# Designing a binder against a bacterial DUF2203 family protein, one replacement at a time

The target is a DUF2203 family protein from Bacteria.

Target sequence: MSARPPAPRTSKSPTSPASTASSSGPRSSPSRRRLEAQRDDRVMKFFTVAEAELLIPELEKVFDAVAELTAQAEVKAGSLRRRQATQDRDPAASAIERAQLQFLASGINQWLQKIVDLGALPKGVDPALVDFPSRLDGREVYLCWKLGDKKLTHYHAVGEGFSNRKPLPKRRPS

Starting design, a 70-residue minibinder: PEEEMAAMMERLRERARKSGSSEARRFAMRLMRIFARSPDSDHHHHHHERRRAVRRLRRLLELAELLLEP

The predicted pose of the binder on its target:
Amino acid sequence: MSARPPAPRTSKSPTSPASTASSSGPRSSPSRRRLEAQRDDRVMKFFTVAEAELLIPELEKVFDAVAELTAQAEVKAGSLRRRQATQDRDPAASAIERAQLQFLASGINQWLQKIVDLGALPKGVDPALVDFPSRLDGREVYLCWKLGDKKLTHYHAVGEGFSNRKPLPKRRPS
Amino acid sequence: PEEEMAAMMERLRERARKSGSSEARRFAMRLMRIFARSPDSDHHHHHHERRRAVRRLRRLLELAELLLEP
């Protein structure tokens, strides 16, 4: 359904000939061909207000999980900082706590990735903020959602800067 | 304030570039993207909520910095 973000492998690619060969060769590296395919296949989903509102319960689930994992991670981070400050003589315990912290951070990242996989853009974790790409009257906008909103109420025009958030027009009950 | 956040972001960028840990790097990169998209607090005109939001994101960024330490 929602695709993995296509972008994360900007890999200059381990095989990128960047600093040495420049892009002169038509035997173009596989990385270049992949990047071109990603651009050609890159499709930004545009949501209607109704489509975005249907995803609110899933976003609530994501941010509930992120909040719980963040609380656990803060406890582990505090413990690890305390060990560092007292020059703890137990490096094995410190290594275990660091691994636990890495596990929690990975979980947080995985939950946040689900937002990206839905085609939305996370803008804040606490407060939890998400934008949905959309179109109103032929213009690209971002529909703004904040955790706690049961309906979308505002949007921001793409490219107009951050001071132009506007209320959504009235709509018929769906 | 904002200068401290900018300094942290620069340190995070540098540590992520040098890190061998892909999990910690991915976490840091995501947080930096979220920070870059985060609304400027001037848009809300609510200094209390803005200060709170900055503190919470700062704590997550500090977590990422801790994971990227050698």

Every structure and every binding effect described here is a computer's prediction, not a laboratory measurement.

## Arg37 to Val and Leu63 to Lys

The starting design is the first template. Its Arg37, on the second helix, packs on the target's Leu121 and Lys123. Leu63, on the third helix, packs on the target's Ala73 and Leu101. This round makes both replacements together.

The pair is strongly disfavored by the calculation, and the template stays as it was. The model no longer places the binder with any confidence, so there are no new contacts to read. A likely contributor is Lys63, which brings a charge to a spot lined by nonpolar side chains, but the round cannot separate the two replacements.

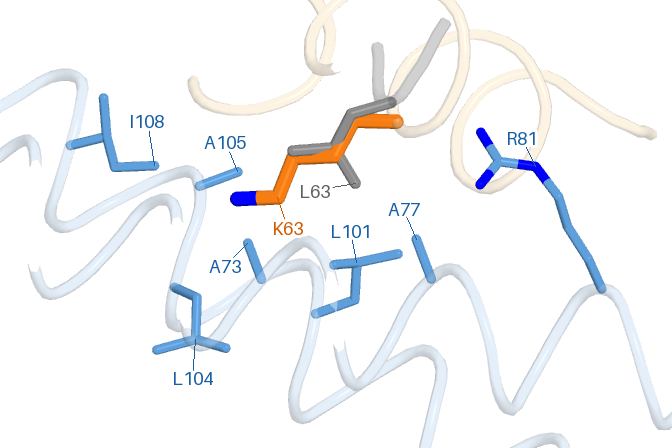
Leu63 to Lys, with the old side chain in gray, the new one in orange and the target's Ala73, Ala77, Arg81, Leu101, Leu104, Ala105 and Ile108 in blue. Throughout, dashed lines are the polar contacts of just the one model drawn; only those that persist from model to model count as bonds in the text.

## Ser38 to Gly and Leu66 to Phe

Ser38, in the loop after the second helix, hydrogen-bonds through its side chain to the backbone of the target's Lys123. Leu66, on the third helix, packs on the target's Ala77, Leu80 and Leu101, while its backbone hydrogen-bonds to Arg98.

Predicted binding is weaker, and the template is kept. Gly38 has only a slight contact with Lys123. Phe66 keeps the backbone bond and still packs on Leu80 and Leu101, but it trades Ala77 for Arg81, and the whole pose shifts. Perhaps the larger ring fits less well beside Ala77, though the lost serine bond may matter as much.

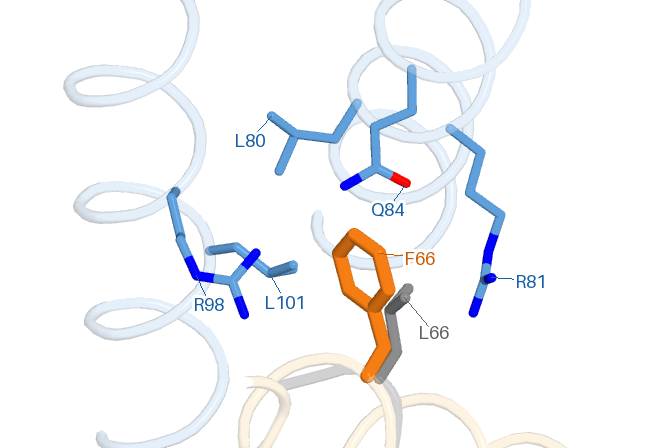
Leu66 to Phe, drawn with the target's Leu80, Arg81, Gln84, Arg98 and Leu101.

## Arg26 to Leu and Leu67 to Gln

Arg26, on the second helix, makes only light contact with the target's Asn109. Leu67, near the end of the third helix, packs on the target's Leu101 and Gln102.

The calculation comes out strongly against this pair, so neither replacement is carried forward. The predicted placement of the binder becomes unreliable. Gln67 may be part of the problem, since it puts a polar group where leucine had met Leu101, but Arg26 changed too.

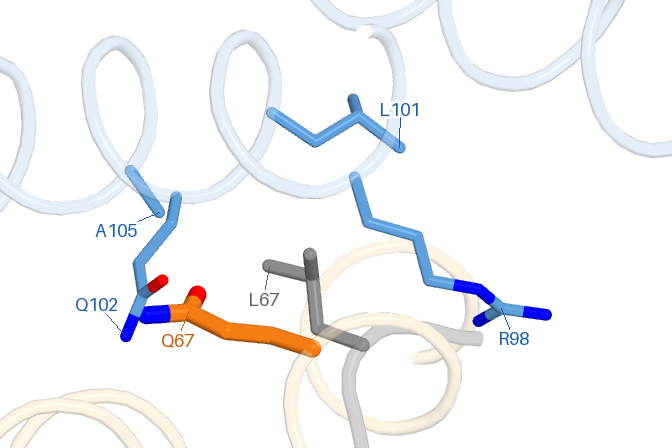
Leu67 to Gln, drawn with the target's Arg98, Leu101, Gln102 and Ala105.

## Glu23 to Gln, Phe27 to Tyr, Glu62 to Lys and Leu67 to Met

Two of these residues are on the second helix: Glu23, lightly touching the target's Gln102 and Ser106, and Phe27, packed on Ala105 and Ile108. The other two are on the third: Glu62, which lightly touches Arg81, and Leu67, packed on Leu101 and Gln102.

Together they are predicted to destabilize the complex severely, and the template is unchanged. No dependable pose remains. Lys62 would set a positive charge near the positive Arg81, a plausible source of trouble, yet any of the four could be responsible.

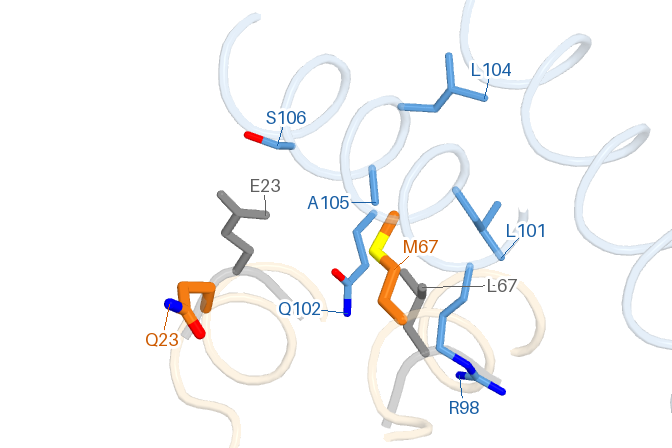
Leu67 to Met and Glu23 to Gln, drawn with the target's Arg98, Leu101, Gln102, Leu104, Ala105 and Ser106.

## Ile34 to Phe, Leu60 to Phe, Leu63 to Gly and Leu66 to Arg

Ile34, on the second helix, packs on the target's Pro122, Lys123 and Gly124. The three leucines share one side of the third helix: Leu60 packs on Thr70 and Val125, Leu63 on Ala73 and Leu101, and Leu66 on Ala77, Leu80 and Leu101.

Predicted binding is far weaker, and the template stands. The model cannot settle on a placement. Gly63 has no side chain to fill its spot and Arg66 brings a charge among nonpolar neighbors, so a loss of greasy contact is the likely theme, with no single culprit.

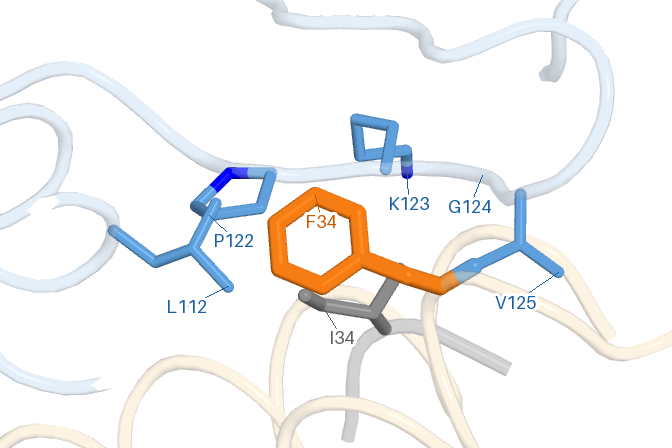
Ile34 to Phe, drawn with the target's Leu112, Pro122, Lys123, Gly124 and Val125.

## Arg30 to Met and His44 to Glu

Arg30, midway along the second helix, hydrogen-bonds to the target's Asn109 and Gln113 and packs on both, as well as on Leu112. His44, at the start of the third helix, has no steady contact with the target.

This pair is favored by the calculation, and both replacements enter the template. Met30 gives up the hydrogen bonds and packs on Leu112, Gln113 and Val116, while Phe27 now also packs on Asn109. A nonpolar side chain probably suits Leu112 and Val116 better than a charged one. Glu44 still touches nothing steadily, so its share is unclear.

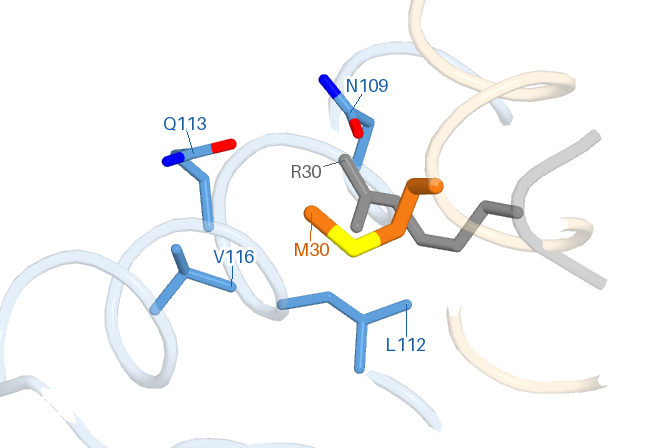
Arg30 to Met, drawn with the target's Asn109, Leu112, Gln113 and Val116.

## Glu23 to Lys, Arg37 to Trp, Arg56 to Lys and Leu66 to Pro

Glu23 lightly touches the target's Gln102 and Ser106, and Arg37 packs on Leu121 and Lys123. On the third helix, Arg56 forms a salt bridge with Asp126, and Leu66 packs on Ala77 and Leu80 with its backbone bonded to Arg98.

The set is heavily disfavored, and the template does not change. Confidence in the pose is lost. Proline fits poorly inside a helix, which makes Pro66 a reasonable suspect, but three other replacements came with it.

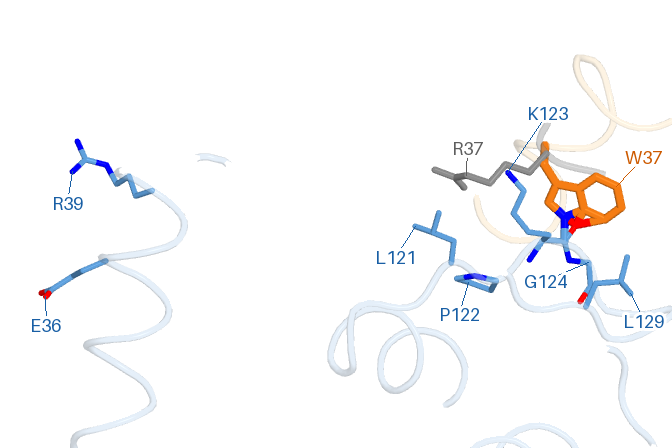
Arg37 to Trp, drawn with the target's Glu36, Arg39, Leu121, Pro122, Lys123, Gly124 and Leu129.

## Arg37 to Gln, Asp40 to Ser, Leu60 to Gln and Glu62 to Gln

Arg37 packs on the target's Leu121 and Lys123, and Leu60 on Thr70 and Val125. Glu62 lightly touches Arg81. Asp40, in the loop, has no steady contact.

The complex is predicted to be much less stable, and all four are dropped. Again the binder has no trustworthy position. Gln60 would place a polar group against Val125, and Gln62 removes a negative charge near Arg81; either could contribute.

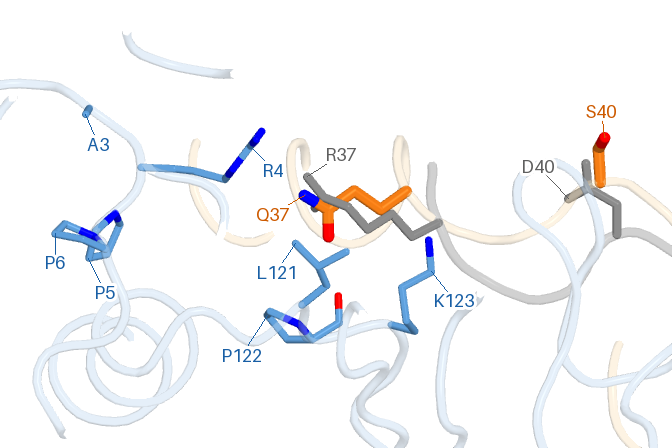
Arg37 to Gln and Asp40 to Ser, drawn with the target's Ala3, Arg4, Pro5, Pro6, Leu121, Pro122 and Lys123.

## Ser21 to His and Ser41 to Asp

Both serines sit in loops. Ser21, just before the second helix, hydrogen-bonds to the target's Gln102; Ser41 has no steady contact.

Predicted binding is essentially unchanged, and the template is retained. His21 loses the link to Gln102, while Asp41 packs on Ser163. The pose shifts, and the binder's Glu49 gains a salt bridge with Lys146. Gains and losses may roughly cancel.

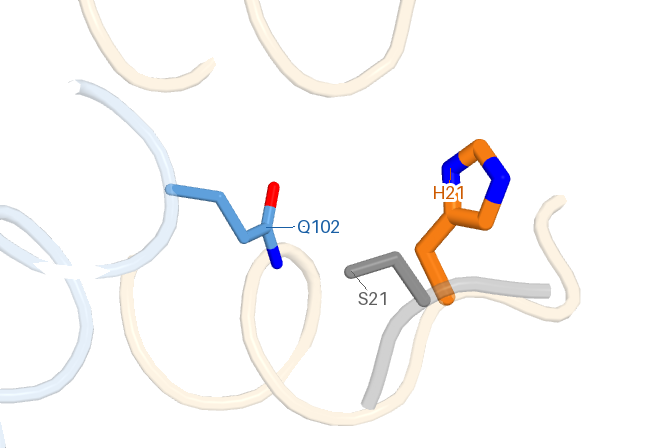
Ser21 to His, drawn with the target's Gln102.

## Pro39 to Trp and Glu69 to Arg

Pro39, in the loop between the second and third helices, packs on the target's Leu129. Glu69, near the chain's end, hydrogen-bonds to Arg98 through its backbone.

The calculation sees hardly any difference, so the template remains. Trp39 has no steady contact, and Arg69 touches Arg98 only lightly, as might be expected of two positive charges. The pose moves, Ser38 now packs on Lys123, and Glu49 pairs with Lys146, which may make up for what was lost.

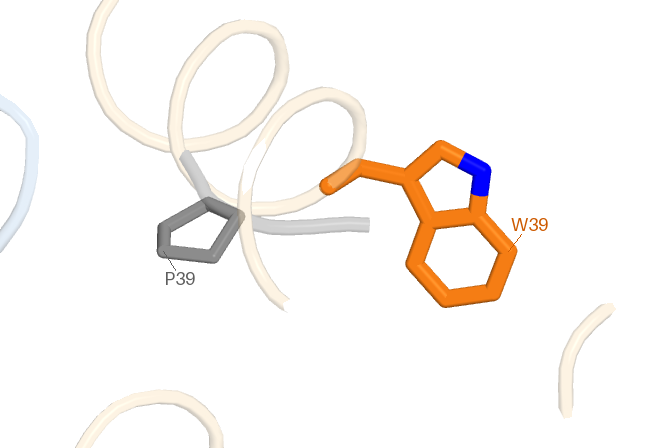
Pro39 to Trp, with no target residue close enough to be drawn.

## Arg13 to Lys and Glu23 to Gly

Arg13, on the first helix, has no steady contact with the target. Glu23 lightly touches the target's Gln102 and Ser106.

Predicted binding barely moves, and the template stays put. Lys13 is as free of contact as arginine was, and Gly23 touches nothing steadily. The light contact from Glu23 seems to count for little in this setting.

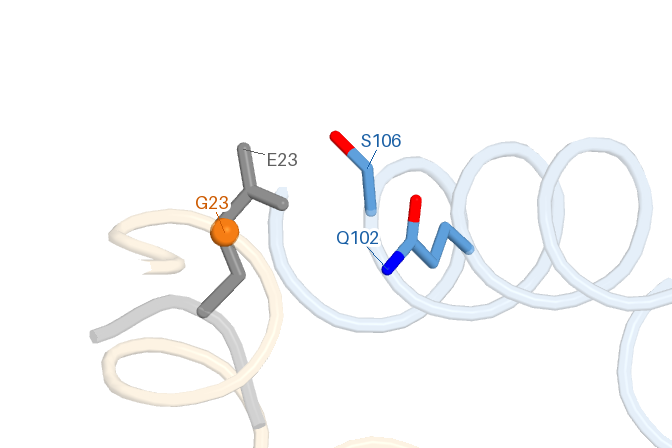
Glu23 to Gly, drawn with the target's Gln102 and Ser106.

## Glu10 to Asn, Phe27 to Tyr, Asp42 to Ser and Leu60 to Phe

Glu10, on the first helix, has no steady contact. Phe27 packs on the target's Ala105, Ile108 and Asn109. Asp42, in the loop, brushes Ser163, and Leu60 packs on Thr70 and Val125.

The group is strongly disfavored, and the template is kept. The model finds no reliable pose. Tyr27 adds a polar hydroxyl near Ala105 and Ile108, and Phe60 adds bulk; both are plausible causes, and neither is isolated.

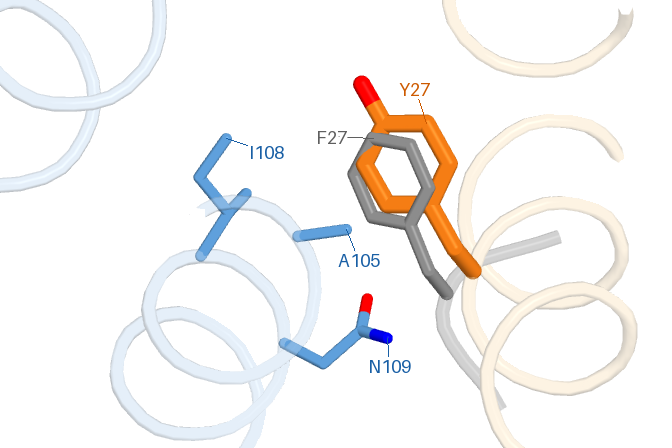
Phe27 to Tyr, drawn with the target's Ala105, Ile108 and Asn109.

## Arg13 to Gln, Asp40 to Glu, Leu60 to Ser and Glu62 to Gln

Arg13 and Asp40 have no steady contact with the target. Leu60 packs on Thr70 and Val125, and Glu62 lightly touches Arg81.

Predicted binding is much weaker, and nothing is carried forward. The placement is no longer credible. Ser60 is small and polar, so it probably cannot replace leucine's contact with Val125, though the loss of charge at position 62 may also play a part.

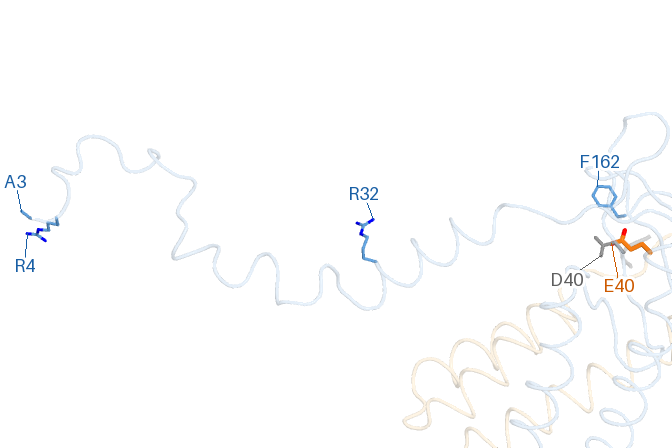
Asp40 to Glu, drawn with the target's Ala3, Arg4, Arg32 and Phe162.

## Ile34 to Lys and Pro39 to Asp

Ile34 packs on the target's Pro122, Lys123 and Gly124, and Pro39 packs on Leu129.

The pair is predicted to destabilize the complex greatly, so the template holds. The pose falls apart as a prediction. Lys34 would bring a positive charge close to Lys123, and Asp39 a charge close to Leu129; both look unfavorable, but they were tried only together.

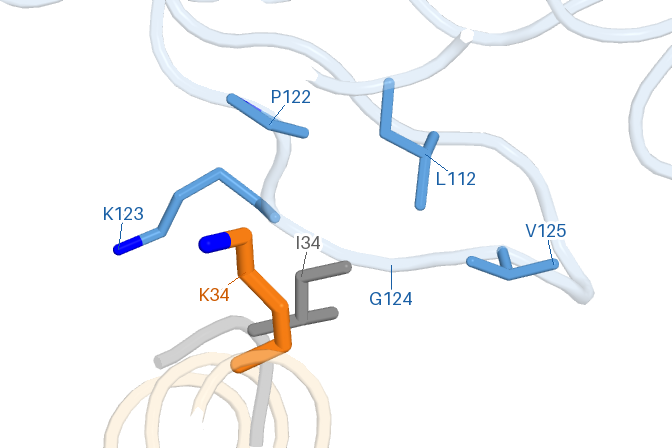
Ile34 to Lys, drawn with the target's Leu112, Pro122, Lys123, Gly124 and Val125.

## Ser38 to Arg and Leu60 to Tyr

In the current template Ser38 makes only slight contact with the target's Lys123. Leu60 packs on Thr70 and Val125.

The calculation disfavors this pair, and the template is unchanged. Tyr60 keeps both contacts and adds a hydrogen bond to Thr70, but Arg38 has no steady contact, perhaps because Lys123 is also positive. The pose shifts: Met30 loses Val116, and Arg37 loses Leu121 and Lys123. New contacts from Arg33 to Val116, Leu63 to Glu74 and Glu69 to Gln84 do not make up the difference.

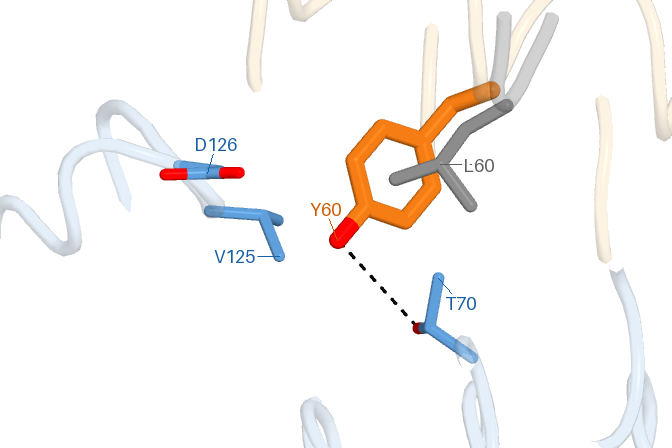
Leu60 to Tyr, drawn with the target's Thr70, Val125 and Asp126.

## Ser38 to Leu and Asp40 to Arg

Ser38 still has its slight contact with the target's Lys123, and Asp40, two residues along the loop, has no steady contact.

Predicted binding is stronger, and both replacements join the template. Leu38 lightly touches Lys123, Gly124 and Leu129, a neighborhood where a nonpolar side chain seems at home. Arg40 makes no steady contact. Elsewhere, Ile34 now packs on Val125, Glu49 pairs with Lys146, and Arg52 pairs with Asp126. The two replacements' shares cannot be told apart.

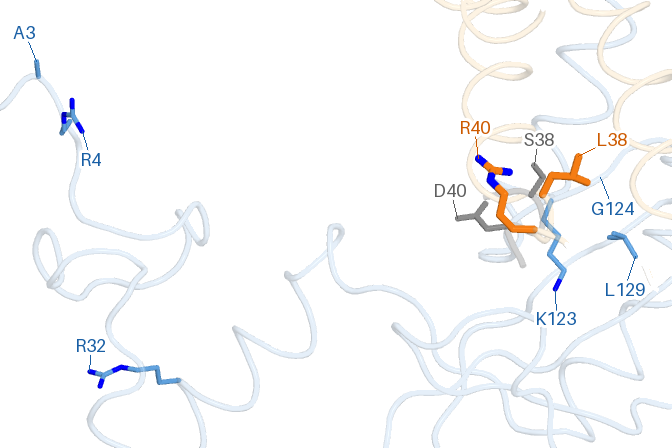
Ser38 to Leu and Asp40 to Arg, drawn with the target's Ala3, Arg4, Arg32, Lys123, Gly124 and Leu129.

## Ser21 to Asn, Ile34 to Met, His45 to Phe and Leu66 to Ile

Ser21 lightly touches the target's Gln102. Ile34 packs on Pro122, Lys123, Gly124 and Val125. His45, on the third helix, has no steady contact, and Leu66 packs on Ala77, Leu80 and Leu101 with its backbone bonded to Arg98.

The set is favored by the calculation, and all four replacements are adopted. Asn21 hydrogen-bonds to Gln102, as does Glu23. Met34 gives up Val125 but reaches Leu112, and Ile66 keeps everything except Leu80. Phe45 still has no steady contact. Leu38 now packs on Lys123, and Arg52 on Pro127. Keeping positions 34 and 66 nonpolar probably helps, but the credit is shared.

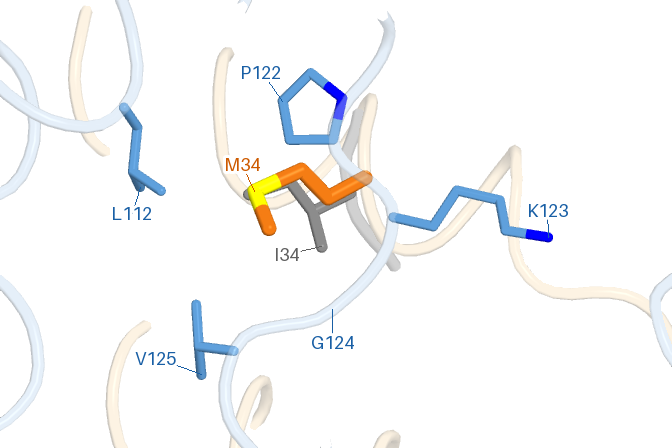
Ile34 to Met, drawn with the target's Leu112, Pro122, Lys123, Gly124 and Val125.

## The best design

The last template is the best of the run, and its predicted binding is far stronger than the starting design's. It carries eight replacements: Ser21 to Asn, Arg30 to Met, Ile34 to Met, Ser38 to Leu, Asp40 to Arg, His44 to Glu, His45 to Phe and Leu66 to Ile.

Final design: PEEEMAAMMERLRERARKSGNSEARRFAMMLMRMFARLPRSDHEFHHHERRRAVRRLRRLLELAEILLEP

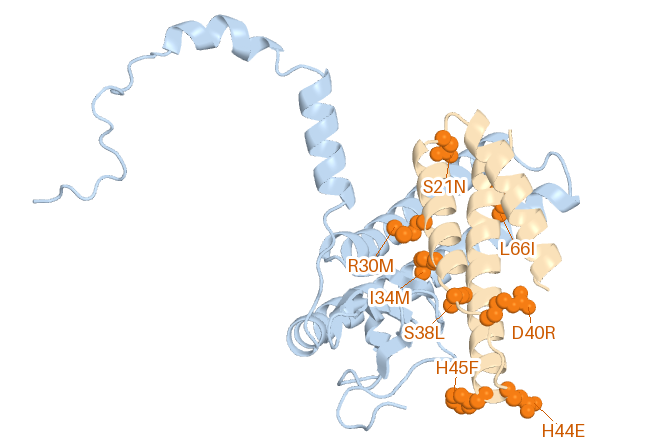
The whole final complex, with the target in pale blue, the binder in pale orange and the side chains that differ from the start as orange spheres.

## What this target wants from a binder

The predictions favor two helices with nonpolar faces. On the third helix, Leu60, Leu63, Ile66 and Leu67 cover the target's Thr70, Ala73, Ala77, Leu101, Gln102 and Val125. Polar, charged or missing side chains here appear only in disfavored rounds. Shape seems to matter too, as phenylalanine at 60 or 66 and methionine at 67 also appear only in disfavored sets. Tyrosine at 60 keeps its contacts, yet its round still loses.

On the second helix, Phe27 meets Ala105, Ile108 and Asn109, and both rounds with tyrosine there fail. Methionine is the favored choice at 30, against Leu112 and Val116, and at 34, against Leu112 and Pro122. Leucine is the best partner tried at 38, where glycine and arginine both sit in weaker designs. Arg37 is best left alone: valine, tryptophan and glutamine all come with lost poses, though never by themselves.

Around this core, charges should oppose the target's. Arg52 and Arg56 pair with Asp126, Arg59 with Glu74, Glu49 with Lys146, Glu62 with Arg81 and Glu69 with Arg98. It seems wise to avoid adding positive charge near Lys123, Arg81 or Arg98. At the rim, Asn21 offers Gln102 a hydrogen bond, while Glu23 tolerated glycine before it gained its own bond there.

Most replacements were tried in company, so these are leanings rather than rules, and only experiment can show whether any of these designs binds.